Burying a greasy surface is awkward when charged groups sit beside it, because those groups must either keep their water or find a new partner. That is the problem facing a nanobody at this site on the Halobacterial output domain-containing protein from Haloterrigena, where hydrophobic and charged side chains mingle across helix, loop and strand. Every structure here is computed, and every effect on binding is judged from those models without measurement.

The target sequence is: MLEQRMSNTSRSIETAVSTKLVQRVAAVTDQTVTELPPLYETIDPEALDAVIDSAATDESSLKVQFTYSGCQISVSGAGAVRIERDGC

The starting nanobody is: EVQLVESGGGLVQPGGSLTLSCAASGSVSLINLTAWYRQAPGKKRELVAGIWSGGAILYMDSVKGRFTISRDNAKNSVYLQMNSLRAEDTAVYYCAAWNFKGSRPDYWGQGTLVTVSS

Structure prediction before any mutation:
Amino acid sequence: MLEQRMSNTSRSIETAVSTKLVQRVAAVTDQTVTELPPLYETIDPEALDAVIDSAATDESSLKVQFTYSGCQISVSGAGAVRIERDGC
Amino acid sequence: EVQLVESGGGLVQPGGSLTLSCAASGSVSLINLTAWYRQAPGKKRELVAGIWSGGAILYMDSVKGRFTISRDNAKNSVYLQMNSLRAEDTAVYYCAAWNFKGSRPDYWGQGTLVTVSS
């Protein structure tokens, strides 16, 4: 089952994976969000959100891994954001 | 418009290797994510691996360490190197691409068959 336009509006109330990722990196590195490099220079935020949303619907076992702002990031198909503590 | 053409499928023995290619043409500057999906008979299509224009990479867990995705921007091509192939990897493999907008791939190739069998 996929989200519809009305679900899109509801999802904007809930935090998207890309937004959670940036907020958590800011917190871990003791910076404000505006001090971080733009996420899109590393990964397209809308494409990341779309892939994770599709994977969560299908309960796919996948992971997206990358480095952002000096931190090693892992995002699971369920939408869990992990920041490797020693990788910042 | 973007067109995606897969190639490189074939018959291979368990433990063997294949390289799949996805050549993109048309408005290729719009692509932000290119991915490989596969569909085995009687199963739903599943995301296998992907590569963003900025270099980020994803893999499904069962292929991690065995498959490698890469991109050649000069040729507008994405490759899937498949090593240590198993019977469960038998499927039609599809290249798919996202532009800036959309919750699903905007473009699909026609598929290339990979058969892993003794």

Residues are numbered sequentially along each chain, with no antibody scheme. Mutations are always in the binder, and each round is compared with the parent, the best design so far.

Round 1 changes Leu58 to Tyr in CDR2 and is predicted to be damaging. Neither the starting design nor this variant settles into a reliable position on the target, so contacts cannot explain the difference.

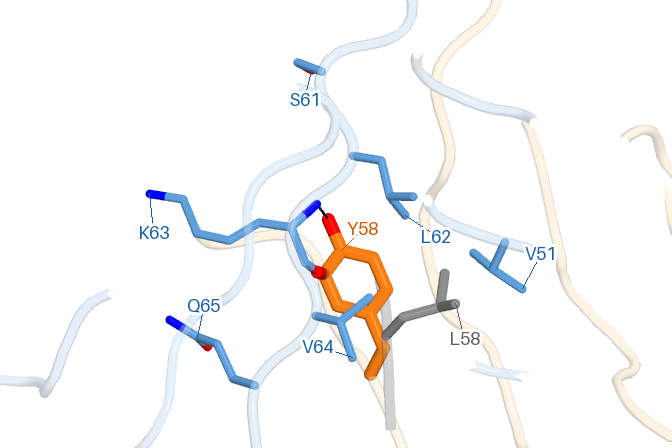
Leu58 to Tyr near target Val51 and Ser61 through Gln65, with the old side chain gray, the new one orange and target residues blue. Each close-up shows one of several predicted models, with close polar atoms joined by dashes; the text follows the consensus of the predictions, so the two can differ.

Round 2 combines Asn32 to Phe in CDR1 with Ala56 to Tyr and Tyr59 to Phe in CDR2, for a predicted loss. There is still no trustworthy complex, and the three effects cannot be separated.

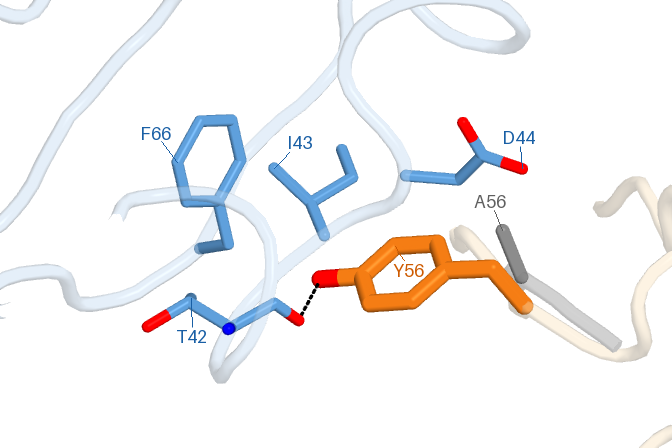
Ala56 to Tyr near target Thr42, Ile43, Asp44 and Phe66, with the old binder laid onto the new pose.

In round 3, Asn32 to Lys is predicted to be advantageous. The model now has a defined interface, with Lys32 just brushing target Asp44. Attraction between amine and carboxylate may contribute, although no salt bridge appears. In CDR2, binder Ile57 and Tyr59 form main-chain hydrogen bonds with target Gln65 and Lys63, as paired strands do. This variant becomes the parent.

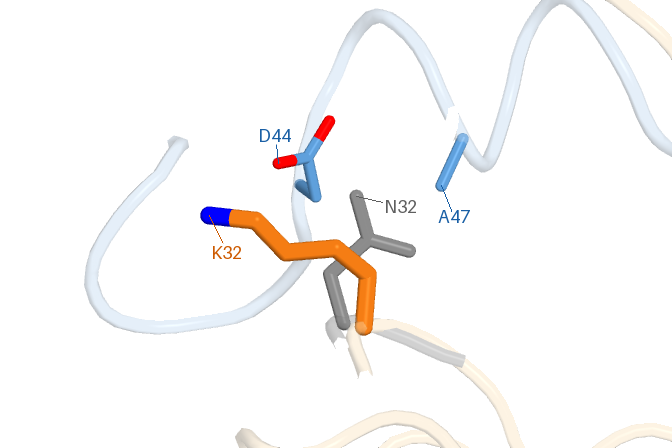
Asn32 to Lys beside target Asp44 and Ala47.

Round 4 brings Ala56 to Val, Leu58 to Lys and Tyr59 to Arg, which together are expected to hurt badly. In the parent, Ala56 rests against target Ile43 and Phe66, and Leu58 against target Val64, while the variant cannot be placed reliably. Valine may crowd the first patch, and the new positive charges may suit neither Val64 nor nearby target Lys63.

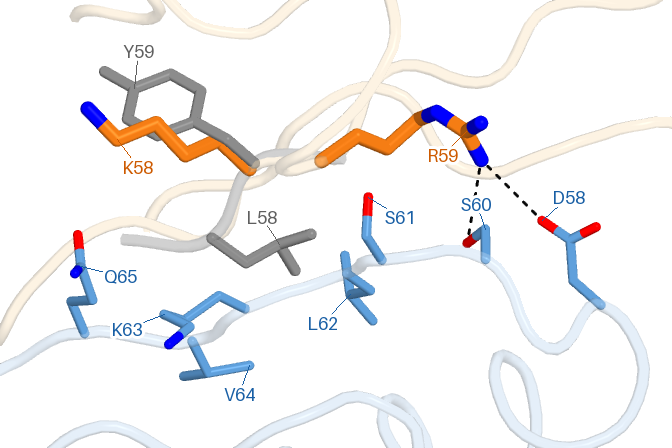
Leu58 to Lys and Tyr59 to Arg, with target Asp58 and Ser60 through Gln65.

Round 5 makes Leu33 to Phe, Tyr59 to Trp and Trp98 to Leu, a set predicted to be tolerated, with little net change. Trp59 keeps the backbone bond to target Lys63 and adds packing against Lys63 and Gln65, while binder Met60 reaches target Leu62. In exchange, position 33 loses its faint touch on target Val51, and position 98, in CDR3, leaves target Ala50 and Val51. Binder Trp52 also lets go of target Leu48, and binder Lys64 loses its hydrogen bond to target Gln65. Gains and losses appear to cancel, and the parent stays.

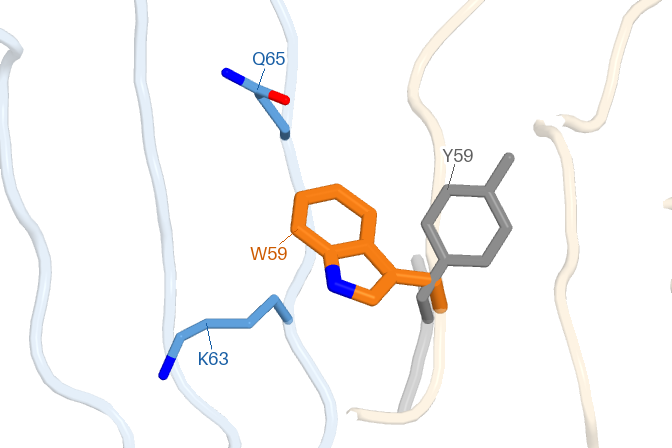
Tyr59 to Trp alongside target Lys63 and Gln65.

In round 6, Leu33 to Ile, Ile57 to Leu and Phe100 to Tyr give a predicted loss. The parent's Phe100 grazes target Glu46 and Ala47, Leu33 grazes target Val51, and Ile57 pairs with the target strand. These mutations look conservative, yet the docking becomes uncertain, and the contacts single out no culprit.

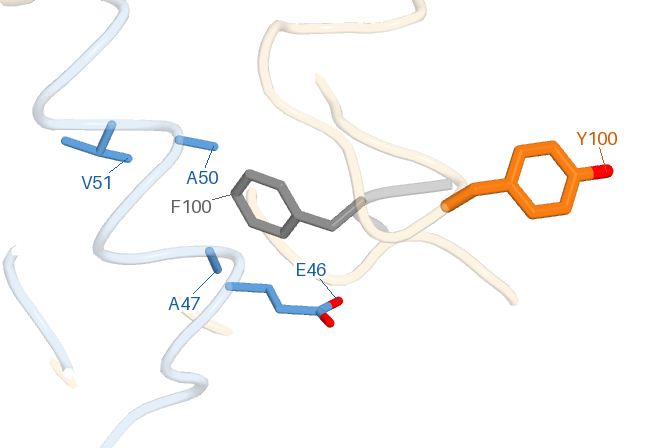
Phe100 to Tyr with target Glu46, Ala47, Ala50 and Val51.

Round 7, Leu33 to Gly alone, is predicted to be severely damaging. The defined interface disappears, which the slight contact with target Val51 hardly explains, since Phe33 loses it too in a tolerated variant. Perhaps a bulky residue here supports the binder's own loops, whereas glycine leaves a cavity and a looser backbone.

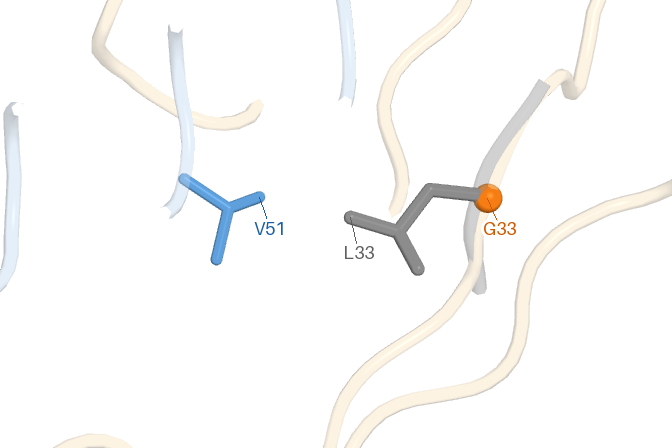
Leu33 to Gly near target Val51.

Round 8 takes Lys32 to Asn, Leu58 to Ile and Trp98 to Ser, and the predicted loss is large. No dependable complex remains. The set undoes round 3, alters the branching against target Val64 and removes the ring covering target Ala50 and Val51, any of which could contribute.

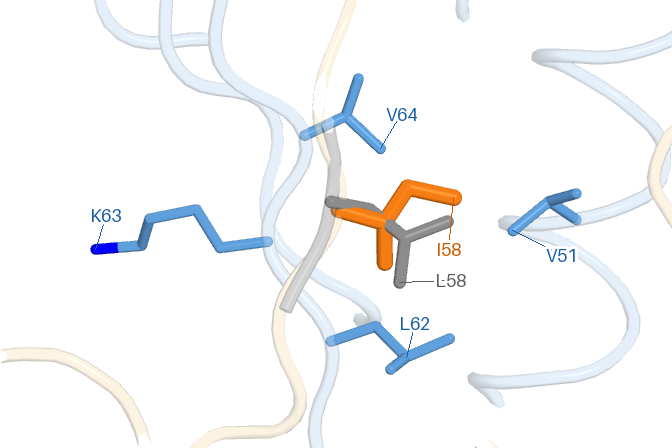
Leu58 to Ile among target Val51, Leu62, Lys63 and Val64.

Gly55 to Asn, Ile57 to Leu and Leu58 to Trp, in round 9, are expected to hurt greatly. The parent's Gly55 lies lightly against target Thr42, just ahead of the paired strand, while the variant's placement is unresolved. The turn may need glycine's freedom, or tryptophan may be too large beside target Val64.

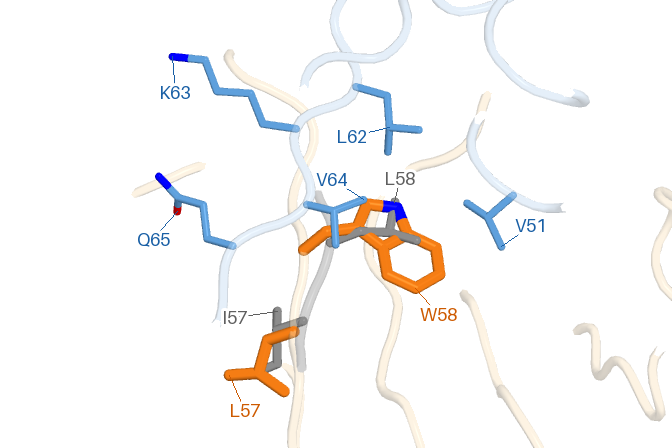
Leu58 to Trp and Ile57 to Leu, with target Val51 and Leu62 through Gln65.

Round 10 changes only Tyr59 to Thr and is predicted to be damaging. Tyr59 bonds to target Lys63 through its backbone, which threonine could also do, yet the complex loses definition. The side chain therefore seems to matter, possibly by holding the strand in position.

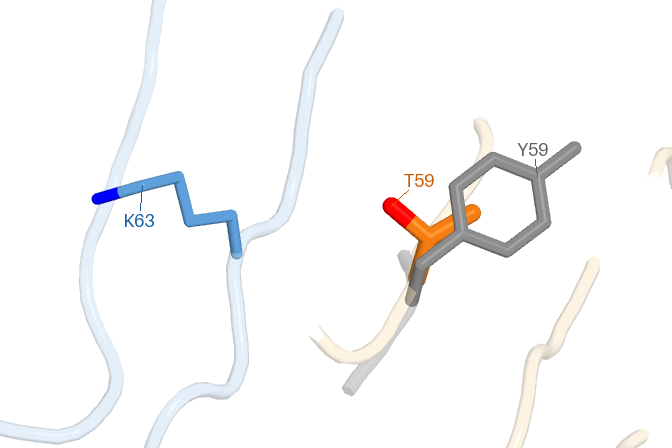
Tyr59 to Thr next to target Lys63.

Round 11 joins Lys32 to Leu, Ala56 to Asn and Phe100 to Tyr, for a large predicted loss. The variant has no reliable interface to inspect. Judging from the parent, it removes a polar partner from target Asp44 and sets an amide against hydrophobic target Ile43 and Phe66. The added hydroxyl's share is unknown.

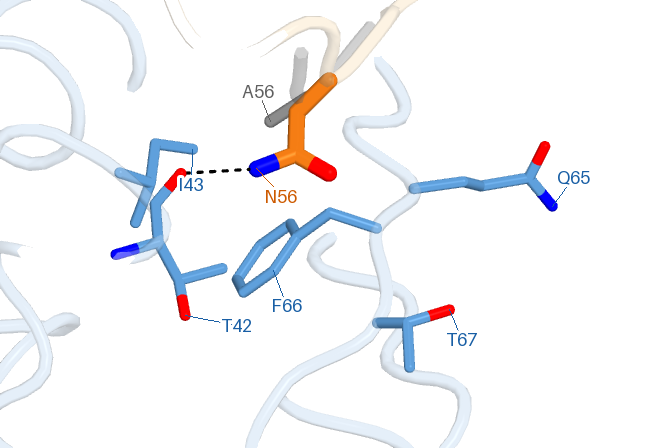
Ala56 to Asn amid target Thr42, Ile43, Gln65, Phe66 and Thr67.

In round 12, Leu58 to Asn by itself is predicted to be strongly damaging. Leucine's packing on target Val64 gives way to an uncertain complex. Asparagine is broadly similar in shape but polar and costly to bury, which suggests that this position depends on hydrophobic contact.

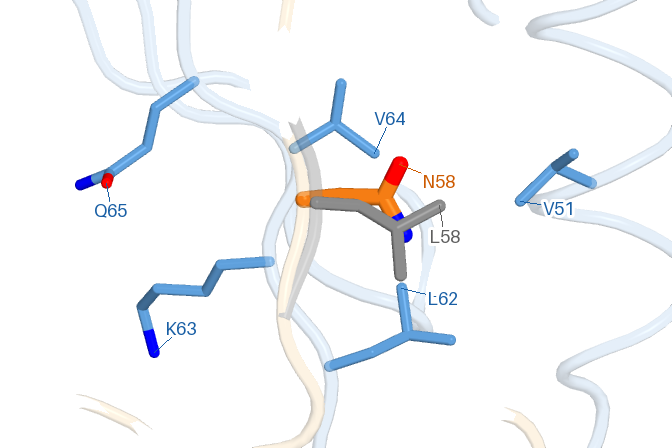
Leu58 to Asn near target Val51 and Leu62 through Gln65, with the variant laid onto the parent's pose.

Round 13, Tyr59 to Val, is expected to hurt. As with threonine, the pairing with target Lys63 can no longer be modelled with confidence. Both replacements generally favor strands, so the missing aromatic ring is a likelier cause, consistent with Trp59 in the tolerated set of round 5.

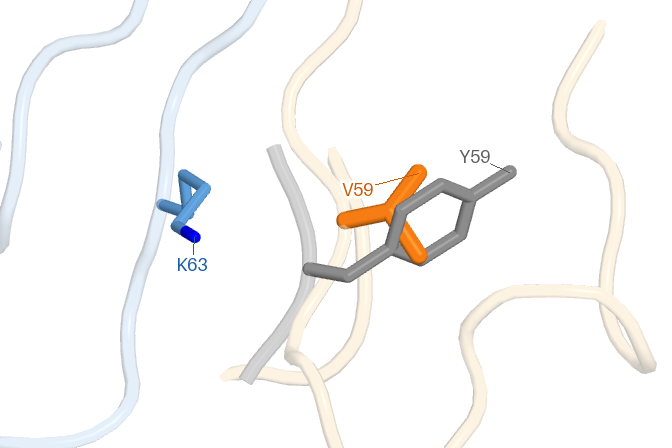
Tyr59 to Val beside target Lys63.

Round 14 introduces Ala56 to Phe, Leu58 to Tyr and Phe100 to Leu, and the result is a predicted loss. The binder's position is again unclear. Rings may fit poorly where alanine meets target Ile43 and Phe66 and leucine meets target Val64, though the CDR3 mutation could share the blame.

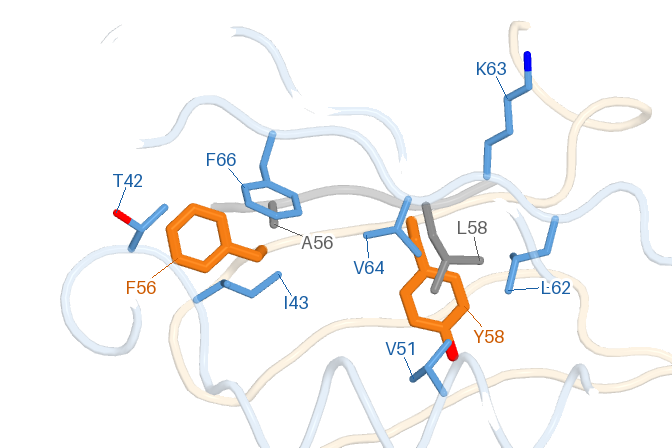
Leu58 to Tyr and Ala56 to Phe, with target residues including Ile43, Val51, Val64 and Phe66.

In round 15, Trp52 to Pro, Gly54 to Ala and Phe100 to Leu are predicted to be very damaging. The parent's Trp52 spans target Ile43, Ala47, Leu48, Val51 and Val64, while Gly54 skims target Thr42. Proline removes that broad surface and constrains the backbone, a plausible reason why no convincing complex forms, although it is not tested alone.

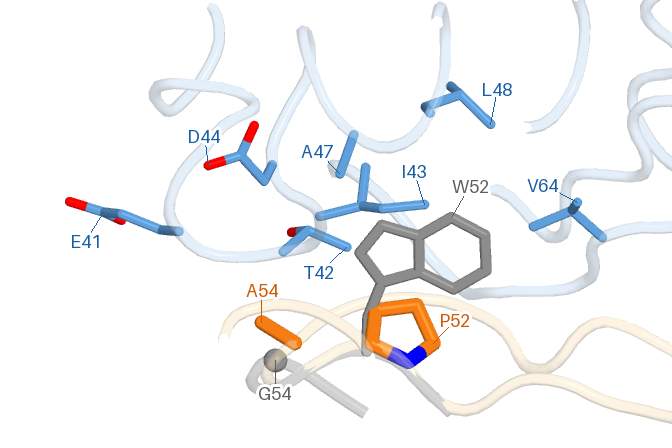
Trp52 to Pro and Gly54 to Ala near target Thr42, Ile43, Ala47, Leu48 and Val64, with the variant laid onto the parent's pose.

Round 16 makes Lys32 to Ser, Asn99 to Leu and Gly102 to Ser, for a large predicted gain. Where lysine only brushes target Asp44, Ser32 sits against it and forms a hydrogen bond. Positions 99 and 102, without steady contacts in the parent, now lightly touch Asp44, and Ser102 also grazes target Glu46 and Ala47. The backbone of binder Lys101 gains a hydrogen bond to Asp44 as well. Binder Trp98 adds packing on target Ala47, and framework Leu47 meets target Val51 as binder Trp52 releases it. Well-placed neutral donors may serve the carboxylate better than a loosely held charge, but no single mutation can take the credit. All three are carried forward.

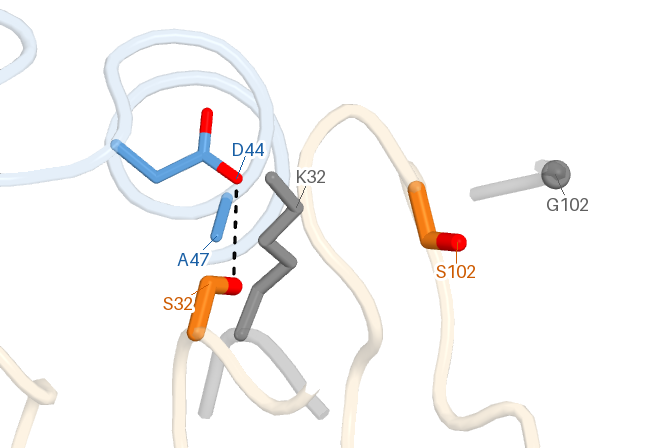
Lys32 to Ser and Gly102 to Ser with target Asp44 and Ala47.

The round 16 variant is the best overall, with a confidently modelled interface and a large predicted gain over the start, from which it differs by Asn32 to Ser, Asn99 to Leu and Gly102 to Ser.

Its sequence is: EVQLVESGGGLVQPGGSLTLSCAASGSVSLISLTAWYRQAPGKKRELVAGIWSGGAILYMDSVKGRFTISRDNAKNSVYLQMNSLRAEDTAVYYCAAWLFKSSRPDYWGQGTLVTVSS

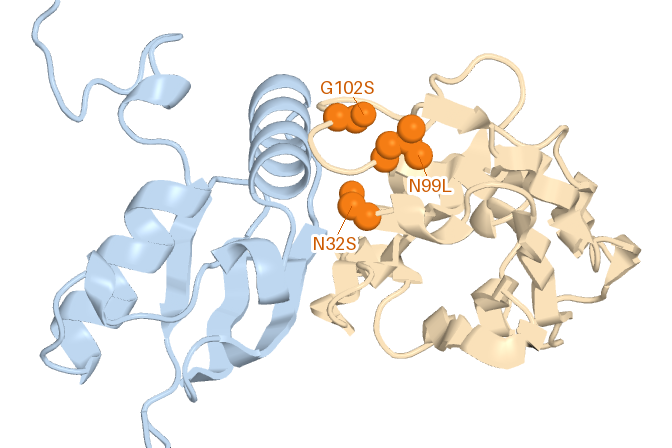
The whole final complex, with the target pale blue, the binder pale orange and side chains that differ from the start as orange spheres.

The predictions favor a binder that gives target Asp44 hydrogen-bonding partners, here a small hydroxyl side chain at 32 and the backbone at 101, while covering the adjacent hydrophobic surface. That cover comes from the binder's large rings at Trp52 and Trp98, a small Ala56 against target Ile43 and Phe66, and an aliphatic Leu58 against target Leu62 and Val64. They also favor backbone pairing of binder Ile57, Tyr59 and Asp61 with target Gln65, Lys63 and Ser61, preferably with an aromatic residue at 59. The framework adds a salt bridge from Asp61 to target Lys63 and a hydrogen bond from Lys64 to target Gln65.

Single mutations argue against glycine at 33, asparagine or tyrosine at 58, and small branched residues at 59. Larger residues at 56 and proline at 52 also look unfavorable in the models, though that evidence comes only from combined mutations.